The target is a fluoroacetyl-CoA-specific thioesterase-like domain-containing protein from Actinomycetes: MKETLTTGLTHQMTYIVPANRTVPHLLPEAAEFETMPDVLATGYMVGIIEWACMELLRPHLDDGEISLGTHVNFSHAAPTVPGSTVTIDVEVTEINRRAVTFNITAADEFATISTGTHQRGVVNREKFVSRLPEAPKEN

The starting design is a 76-residue helical minibinder: SEKLNEADLANIRMMKIFKEAKNSEQLVSEMLELLKEPESQKRFLAAFADKEQGKIDLRGLLFEASQIIKADVAAQ

Predicted structure:
């Protein structure tokens, strides 16, 4: 982590919602989702908020470092139709060793759609991958 | 293929119409021009009538329009 990674850093990302980021598209194998309204899926909203936090961090990470989501604590309080622009504002509020906490707000043209917090852990990618368990062997 | 998603383009145009139309007449005219299928145009006029009668608000009309676009593109 670079010394430039400090509390108070902010970033804004915009995202135009594609037609294939609606609730029926989130888990196409799930029958419960097939008939859901065509609005931005909460799962995809989580993904774009993670993305905004990752964009904030990018210039402040050392070579070979990545960030991984460790906690999600934000609402999804309003629906967003495809073609809408979601504006995501993120701020670093706390850094504890390798744990980075963000305040987040997301809004479309009509309403605030999300508020809350997100946490990411900064790790060395190669070290993280090397410590993953091997698949279980039966014999 | 490499072609742009037609539904995405139509949804973006719908949002532009709703944001930028100066009055209901312009909104209706531009939405009817956007929709290619006669059945889609009929559905939009019915939804607009519901909005004018206070059965739905502008946000409700927008949700109906997004569903109509989905059907309009699929019918092409």
């Amino acid at each position: 982590m670079k010394e430039t990674l400090t509390t108070g850093l902010t970033h804004q990302m915009t995202y135009i919602v594609p037609a294939n980021r609606t609730v029926p598209h989130l888990l196409p194998e799930a029958a419960e989702f097939e008939t859901m309204p065509d609005v931005l899926a909460t799962g995809y909203m989580v993904g774009i908020i993670e993305w905004a936090c990752m964009e904030l961090l990018r210039p402040h990470l050392d070579d070979g470092e990545i960030s991984l989501g460790t906690h999600v604590n934000f609402s999804h309080a309003a629906p967003t139709v495809p073609g809408s622009t979601v504006t995501i504002d993120v701020e670093v509020t706390e850094i504890n060793r390798r744990a980075v906490t963000f305040n987040i707000t997301a809004a479309d043209e009509f309403a605030t759609i999300s508020t809350g917090t997100h946490q990411r852990g900064v790790v060395n990618r190669e070290k993280f991958v090397s410590r993953l368990p091997e698949a279980p062997k039966e014999n | 293929s490499e072609k742009l998603n037609e539904a995405d383009l139509a949804n973006i145009r719908m949002m532009k119409i709703f944001k930028e139309a100066k009055n209901s007449e312009q909104l209706v005219s531009e939405m009817l021009e956007l929709l290619k299928e006669p059945e889609s145009q009929k559905r939009f006029l019915a939804a607009f009538a519901d909005k004018e009668q206070g059965k739905i608000d502008l946000r409700g009309l927008l949700f109906e329009a997004s569903q109509i676009i989905k059907a309009d593109v699929a019918a092409q």

The site on the target combines strand residues Ile16, Gly83, Ser84 and Ala111 with several loops, which carry Pro18 and Ala19, Pro37 to Val39, Pro79, Val81, Pro82, Glu109 and Phe110. Every structure and binding outcome here is a computed prediction, with no assay behind it.

The binder meets this site with two helices. From helix 1, Asp8 lies against the target's Pro18 and hydrogen-bonds to its Ala19 backbone. Asn11 rests on Pro82, Ile12 on Ile16, Met15 on Gly83, Ser84 and Glu109, and Lys19 on Glu109. From helix 4, Arg59 hydrogen-bonds to the target's Pro79 backbone, Leu62, Phe63 and Ser66 gather around Val81, and Lys70 forms a salt bridge with Asp38.

Replacements are always in the binder. Each mutant is built on and compared with the reference, the best design so far, which initially is the starting design.

## Mutant 1: positions 12 and 15

After Ile12 to Lys and Met15 to Val, the binder shows a large predicted loss in affinity. It has no reliable pose, so its contacts cannot be read. Lysine brings a charge to the nonpolar contact with the target's Ile16, and valine shortens the side chain over Gly83 and Ser84. Either could matter.

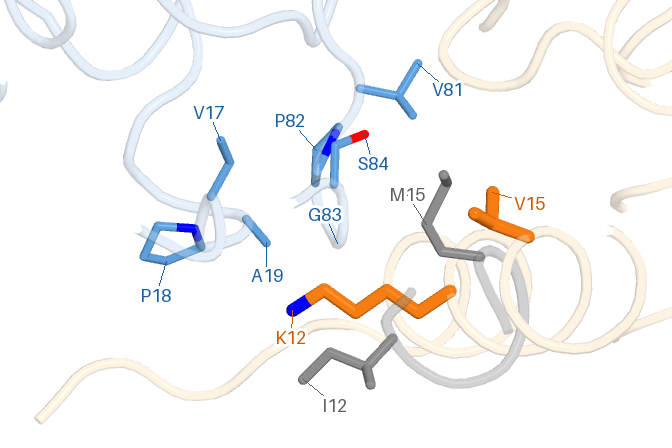
Met15 to Val and Ile12 to Lys, overlaid on the reference pose near the target's Pro18, Gly83 and Ser84, with old side chains gray, new ones orange and target residues blue. In every panel, a dashed line is a polar contact in that particular model; a bond that most other predictions lack is treated as absent in the text.

## Mutant 2: positions 12 and 70

Introducing Ile12 to Leu and Lys70 to Tyr sharply lowers predicted affinity, again without a dependable pose. Leucine keeps the hydrophobic character facing the target's Ile16 but branches differently, while tyrosine cannot form the salt bridge to Asp38. Their effects cannot be separated.

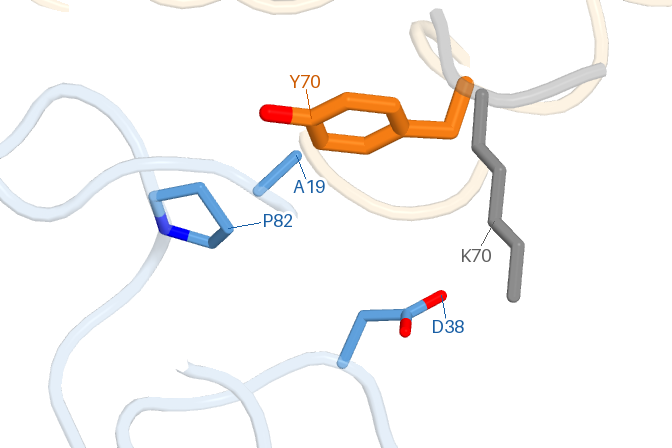
Lys70 to Tyr, with the target's Ala19, Asp38 and Pro82.

## Mutant 3: positions 15 and 68

The binder bearing Met15 to Val and Ile68 to Thr is predicted to stick far worse than the reference, and cannot be placed with confidence. Ile68 has no consistent target contact, so a polar threonine might act by weakening the binder's own packing.

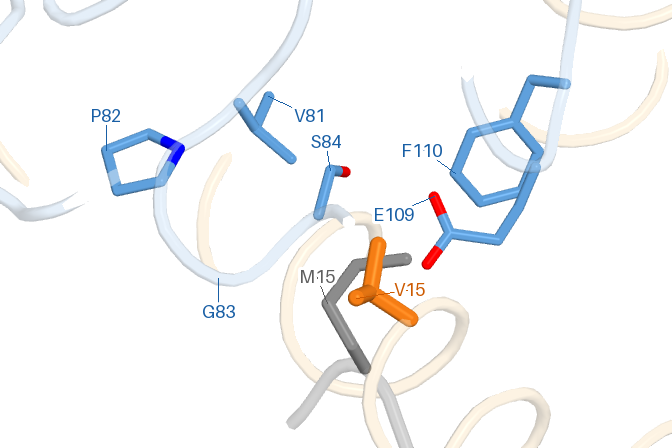
Met15 to Val, with the target's Gly83, Ser84, Glu109 and Phe110.

## Mutant 4: positions 15 and 49

With Met15 to Val and Ala49 to Gly, computed affinity falls steeply and the pose is uncertain. Ala49 sits in helix 3, off the interface, where a flexible glycine could loosen the helix. Valine is a recurring suspect, but has always come with a second change.

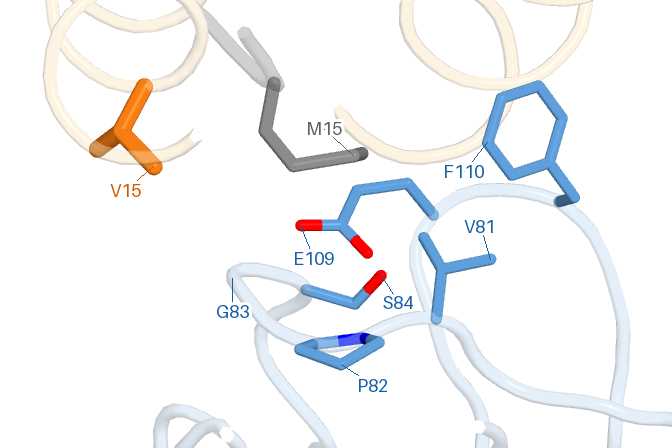
Met15 to Val, overlaid on the reference pose beside the target's Gly83, Ser84 and Glu109.

## Mutant 5: positions 6 and 12

Introducing Glu6 to Gln and Ile12 to Phe greatly reduces predicted affinity, and no trustworthy pose emerges. Glu6 holds no steady contact with the target. That makes the phenylalanine the likelier cause, since its rigid ring may fit poorly against the target's Ile16.

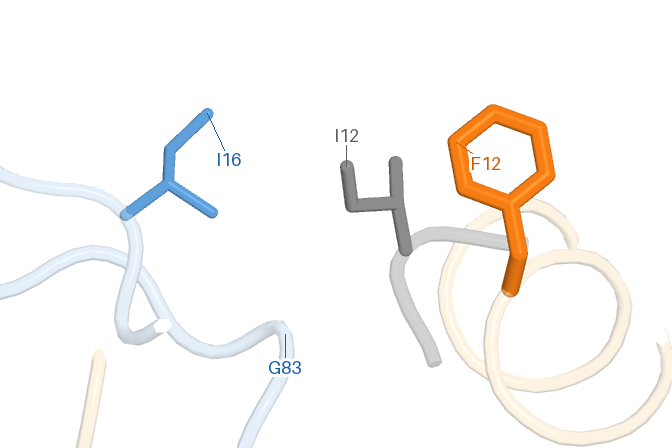
Ile12 to Phe, overlaid on the reference pose beside the target's Ile16 and Gly83.

## Mutant 6: positions 14 and 59

The binder bearing Met14 to Ile and Arg59 to Lys is expected to stick much worse, and its placement is unresolved. Met14 only grazes the target's Val81 and Pro82. Lysine keeps arginine's charge but has less reach and fewer hydrogen-bond donors, which may compromise the bond to the Pro79 backbone.

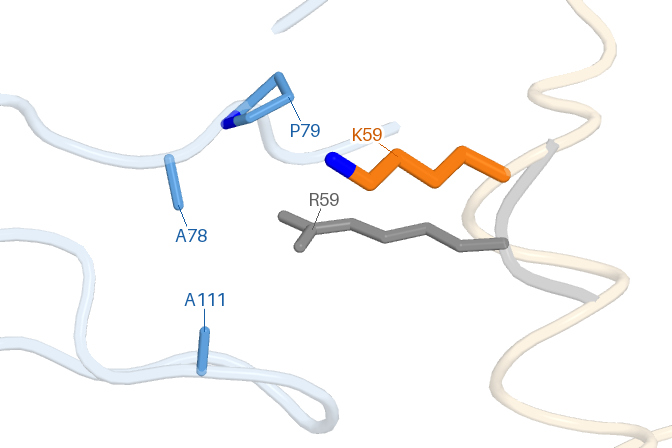
Arg59 to Lys, overlaid on the reference pose near the target's Ala78, Pro79 and Ala111.

## Mutant 7: positions 14 and 15

After Met14 to Leu and Met15 to Val, predicted affinity drops far below the reference, with no credible pose. Two flexible methionines give way to branched side chains that may adapt less readily to the target's surface from Val81 to Ser84. The starting design remains the reference.

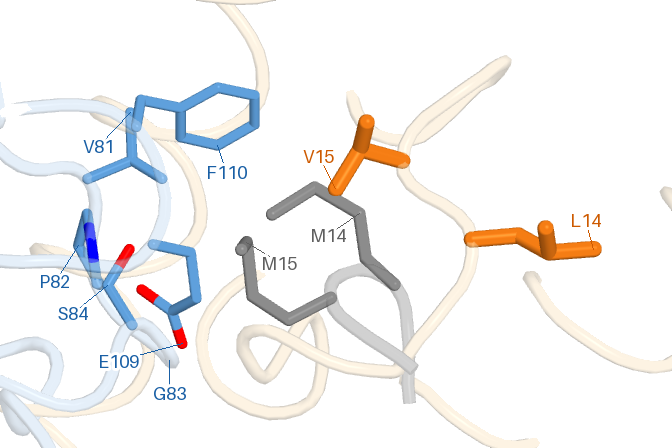
Met15 to Val and Met14 to Leu, overlaid on the reference pose along the target's Val81 to Ser84.

## Mutant 8: positions 15 and 51

Introducing Met15 to Val and Lys51 to Tyr greatly raises predicted affinity, and this mutant becomes the reference. Val15 keeps methionine's contacts with the target's Gly83, Ser84 and Glu109 and adds Phe110, while the binder's Arg59 now packs against Pro79.

Position 51, in helix 3, has no steady target contact as either residue. Yet valine accompanied large predicted losses with its earlier partners, so the gain belongs to the pair. Tyrosine may help through the binder's fold, but the contacts do not show how.

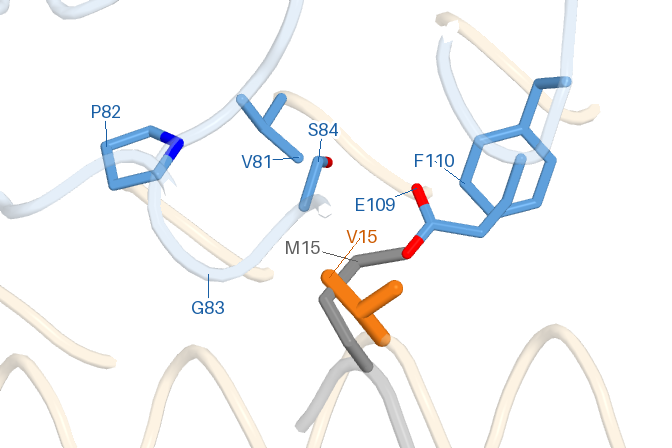
Met15 to Val, with the target's Gly83, Ser84, Glu109 and Phe110.

## Mutant 9: positions 63 and 70

The binder bearing Phe63 to Tyr and Lys70 to Pro is predicted to stick about as well as the reference, which is retained. Tyr63 keeps the target's Pro37 and Val39 but leaves Asp38 and Val81, and Pro70 gives up the Asp38 salt bridge. That bridge appears dispensable here, and proline may be tolerated because it falls late in helix 4.

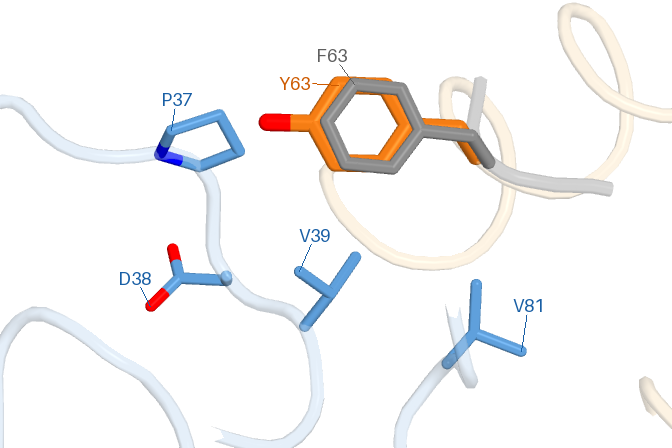
Phe63 to Tyr, with the target's Pro37, Asp38, Val39 and Val81.

## Mutant 10: positions 8 and 62

After Asp8 to Tyr and Leu62 to Ala, the binder shows a large computed loss in affinity. Tyr8 lies on the target's Ile16 and Pro18 but lacks aspartate's hydrogen bond to the Ala19 backbone. Ala62 still touches Phe110 but no longer reaches Val81.

Elsewhere, the binder's Val15 loses Phe110 and Lys19 loses Glu109. New contacts from its Leu4 to Ala19 and Leu58 to Phe110 apparently do not compensate.

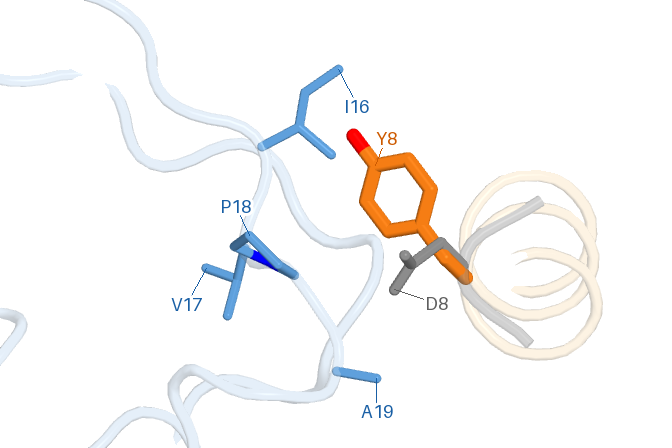
Asp8 to Tyr, with the target's Ile16, Pro18 and Ala19.

## Mutant 11: positions 11 and 62

Introducing Asn11 to Leu and Leu62 to Trp lowers predicted affinity severely. Both residues gain contacts, Leu11 adding the target's Ala19 to Pro82, and Trp62 adding Glu109 to Val81 and Phe110. The binder's Lys19 also forms a salt bridge with Glu109.

However, Val15 loses the target's Ser84, Glu109 and Phe110. The bulky indole probably crowds it off that patch.

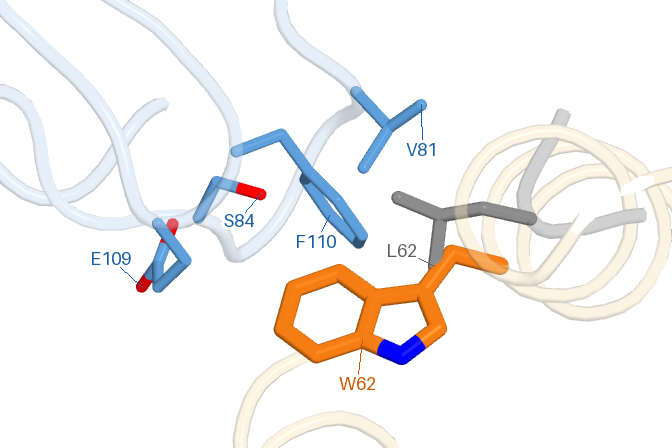
Leu62 to Trp, with the target's Val81, Ser84, Glu109 and Phe110.

## Mutant 12: positions 2 and 12

The binder bearing Glu2 to Asp and Ile12 to Met roughly matches the reference in predicted affinity and is not carried forward. The shorter Asp2 drops a salt bridge to the target's Arg21, apparently at little cost. Met12 covers Ile16 and Gly83 just as isoleucine does, plausibly because its flexible, nonpolar chain can mould to the same space.

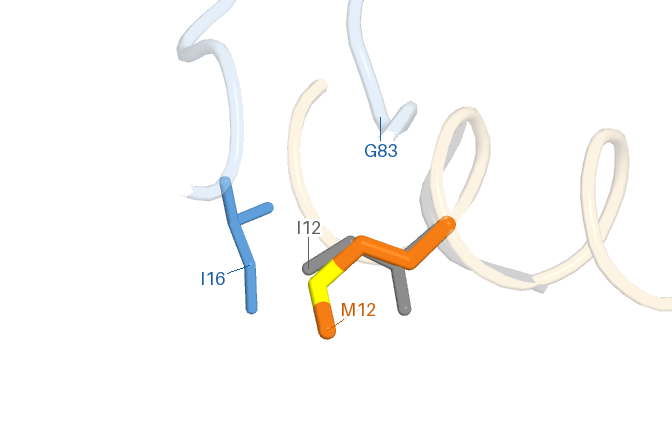
Ile12 to Met, with the target's Ile16 and Gly83.

## Mutant 13: positions 19 and 22

After Lys19 to Leu and Lys22 to Gly, predicted affinity falls heavily and the pose becomes unreliable. Leucine removes a positive charge beside the target's acidic Glu109. Lys22 lies in a binder loop without steady target contact, where glycine could add unwanted flexibility.

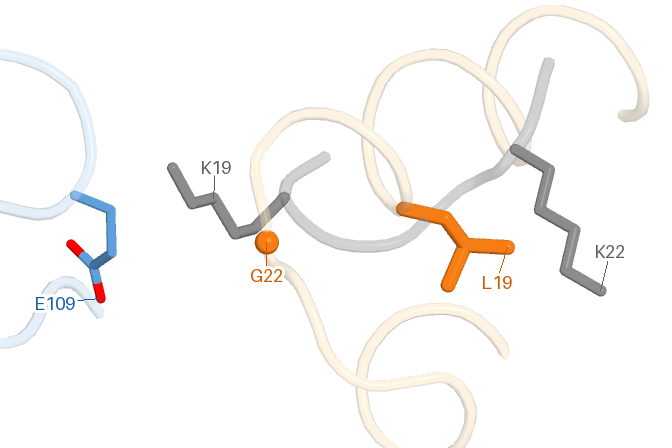
Lys19 to Leu and Lys22 to Gly, overlaid on the reference pose near the target's Glu109.

## Mutant 14: positions 5 and 6

Introducing Asn5 to Gln and Glu6 to Gln raises predicted affinity, giving a new reference. Neither position holds a target contact before or after, but the binder's Leu4 now rests on the target's Ala19 and Asn20, and Lys70 packs against Asp38. Glutamine suits a helix better than asparagine, so a steadier start to helix 1 is one possible explanation.

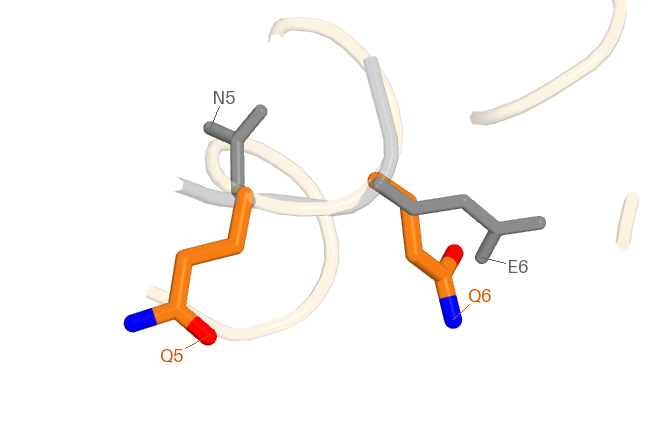
Asn5 to Gln and Glu6 to Gln, with no target residue near enough to draw.

## Mutant 15: positions 15 and 62

The binder bearing Val15 to Met and Leu62 to Phe is predicted to stick far worse than the reference. Met15 keeps the target's Gly83, Ser84 and Glu109 but misses Phe110. Phe62 touches Phe110 but loses Val81, as does the binder's Ser66, while its Leu58 and Arg59 gain Phe110. Helix 4 seems to shift away from Val81, though either replacement could contribute.

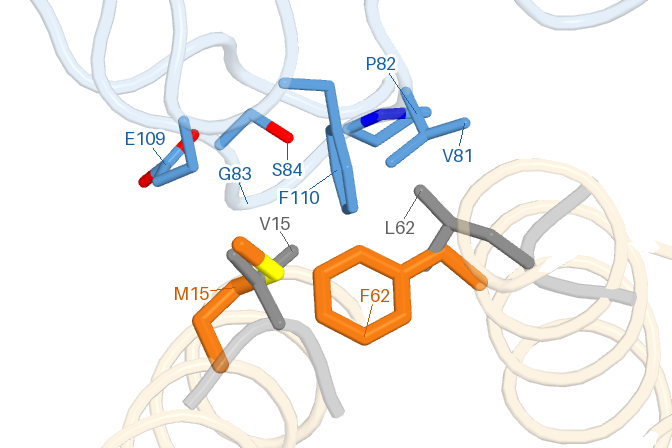
Val15 to Met and Leu62 to Phe, with the target's Val81, Gly83, Ser84 and Phe110.

## Mutant 16: positions 8 and 70

After Asp8 to Ile and Lys70 to Gly, the binder shows a large predicted loss in affinity. Ile8 still touches the target's Pro18, but its side chain cannot hydrogen-bond to the Ala19 backbone, and Gly70 abandons Asp38. Since the Pro70 mutant tolerated losing Asp38, the missing backbone hydrogen bond is the stronger suspect.

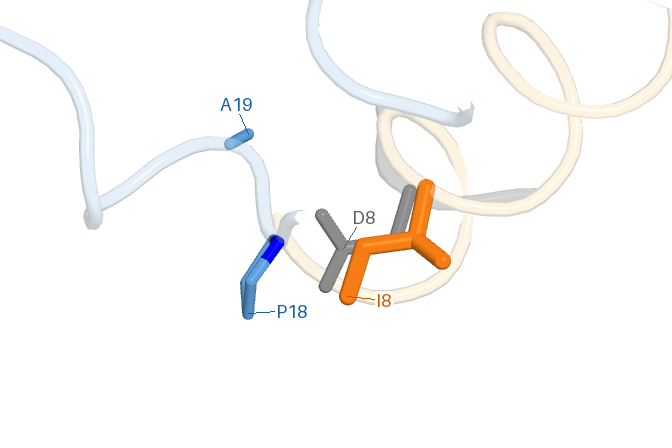
Asp8 to Ile, with the target's Pro18 and Ala19.

## Mutant 17: positions 62 and 70

Introducing Leu62 to Trp and Lys70 to His sharply lowers computed affinity. His70 stays against the target's Asp38, trading the salt bridge for a hydrogen bond. Trp62 again reaches Glu109, and the binder's Val15 again loses Ser84, Glu109 and Phe110. The same rearrangement with a different partner strengthens the inference that tryptophan is too large here.

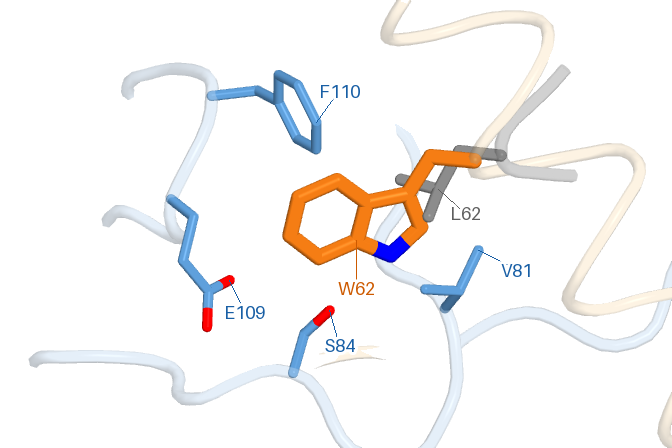
Leu62 to Trp, with the target's Val81, Ser84, Glu109 and Phe110.

## Mutant 18: positions 4 and 7

The binder bearing Leu4 to Ser and Ala7 to Leu is predicted to stick better than the reference, and both replacements are kept. Ser4 gives up the target's Ala19 and Asn20, while Leu7 packs against Ala19, which alanine only brushed. Lys70 loses its packing on Asp38 but keeps the salt bridge. Moving the leucine one helical turn along may cover Ala19 more effectively, though neither change is tested alone.

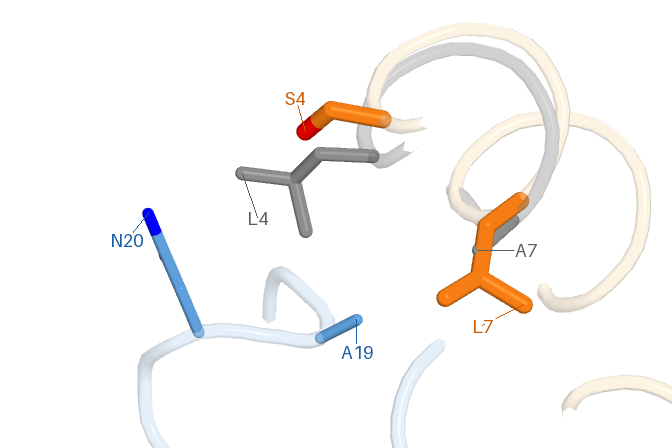
Leu4 to Ser and Ala7 to Leu, with the target's Ala19 and Asn20.

## The final design

Mutant 18 is the best design overall: SEKSQQLDLANIRMVKIFKEAKNSEQLVSEMLELLKEPESQKRFLAAFADYEQGKIDLRGLLFEASQIIKADVAAQ

It carries Leu4 to Ser, Asn5 to Gln, Glu6 to Gln, Ala7 to Leu, Met15 to Val and Lys51 to Tyr. Its interface is confidently modelled, and its predicted binding is far better than the starting design's.

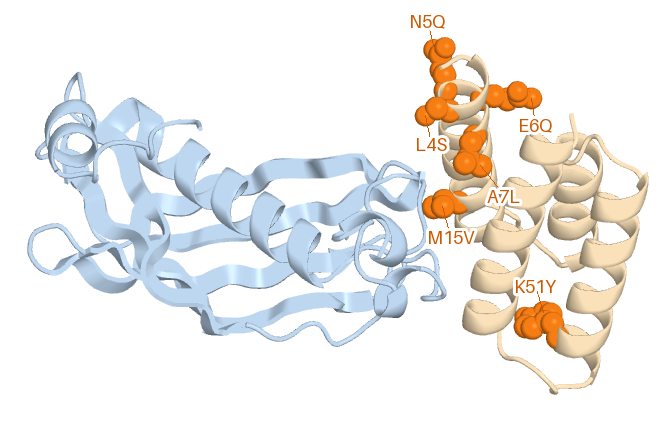
The final complex, with the target pale blue, the binder pale orange and side chains that differ from the start as orange spheres.

## What this target wants

The predictions favor modest-sized nonpolar side chains around the target's Val81 and Phe110. The binder's Val15, in the company of Tyr51, spans Gly83, Ser84, Glu109 and Phe110, and Phe18 also rests on Phe110. Leu62 bridges Val81 and Phe110, and mutants with alanine, phenylalanine or tryptophan there all fare much worse.

Along helix 1, they favor leucine at 7 against the target's Ala19, aspartate at 8 for the backbone hydrogen bond, and isoleucine or methionine at 12 against Ile16. Asn11 on Pro82, Lys19 on Glu109 and Arg59 on Pro79 are best kept, although each is only replaced as part of a pair. Position 63 accepts phenylalanine or tyrosine against Pro37 and Val39, while the salt bridges from binder positions 2 and 70 look less important.

The changes to avoid are nonpolar or aromatic residues at 8, lysine, leucine or phenylalanine at 12, and added bulk at 62, whose new contacts come at the expense of existing ones.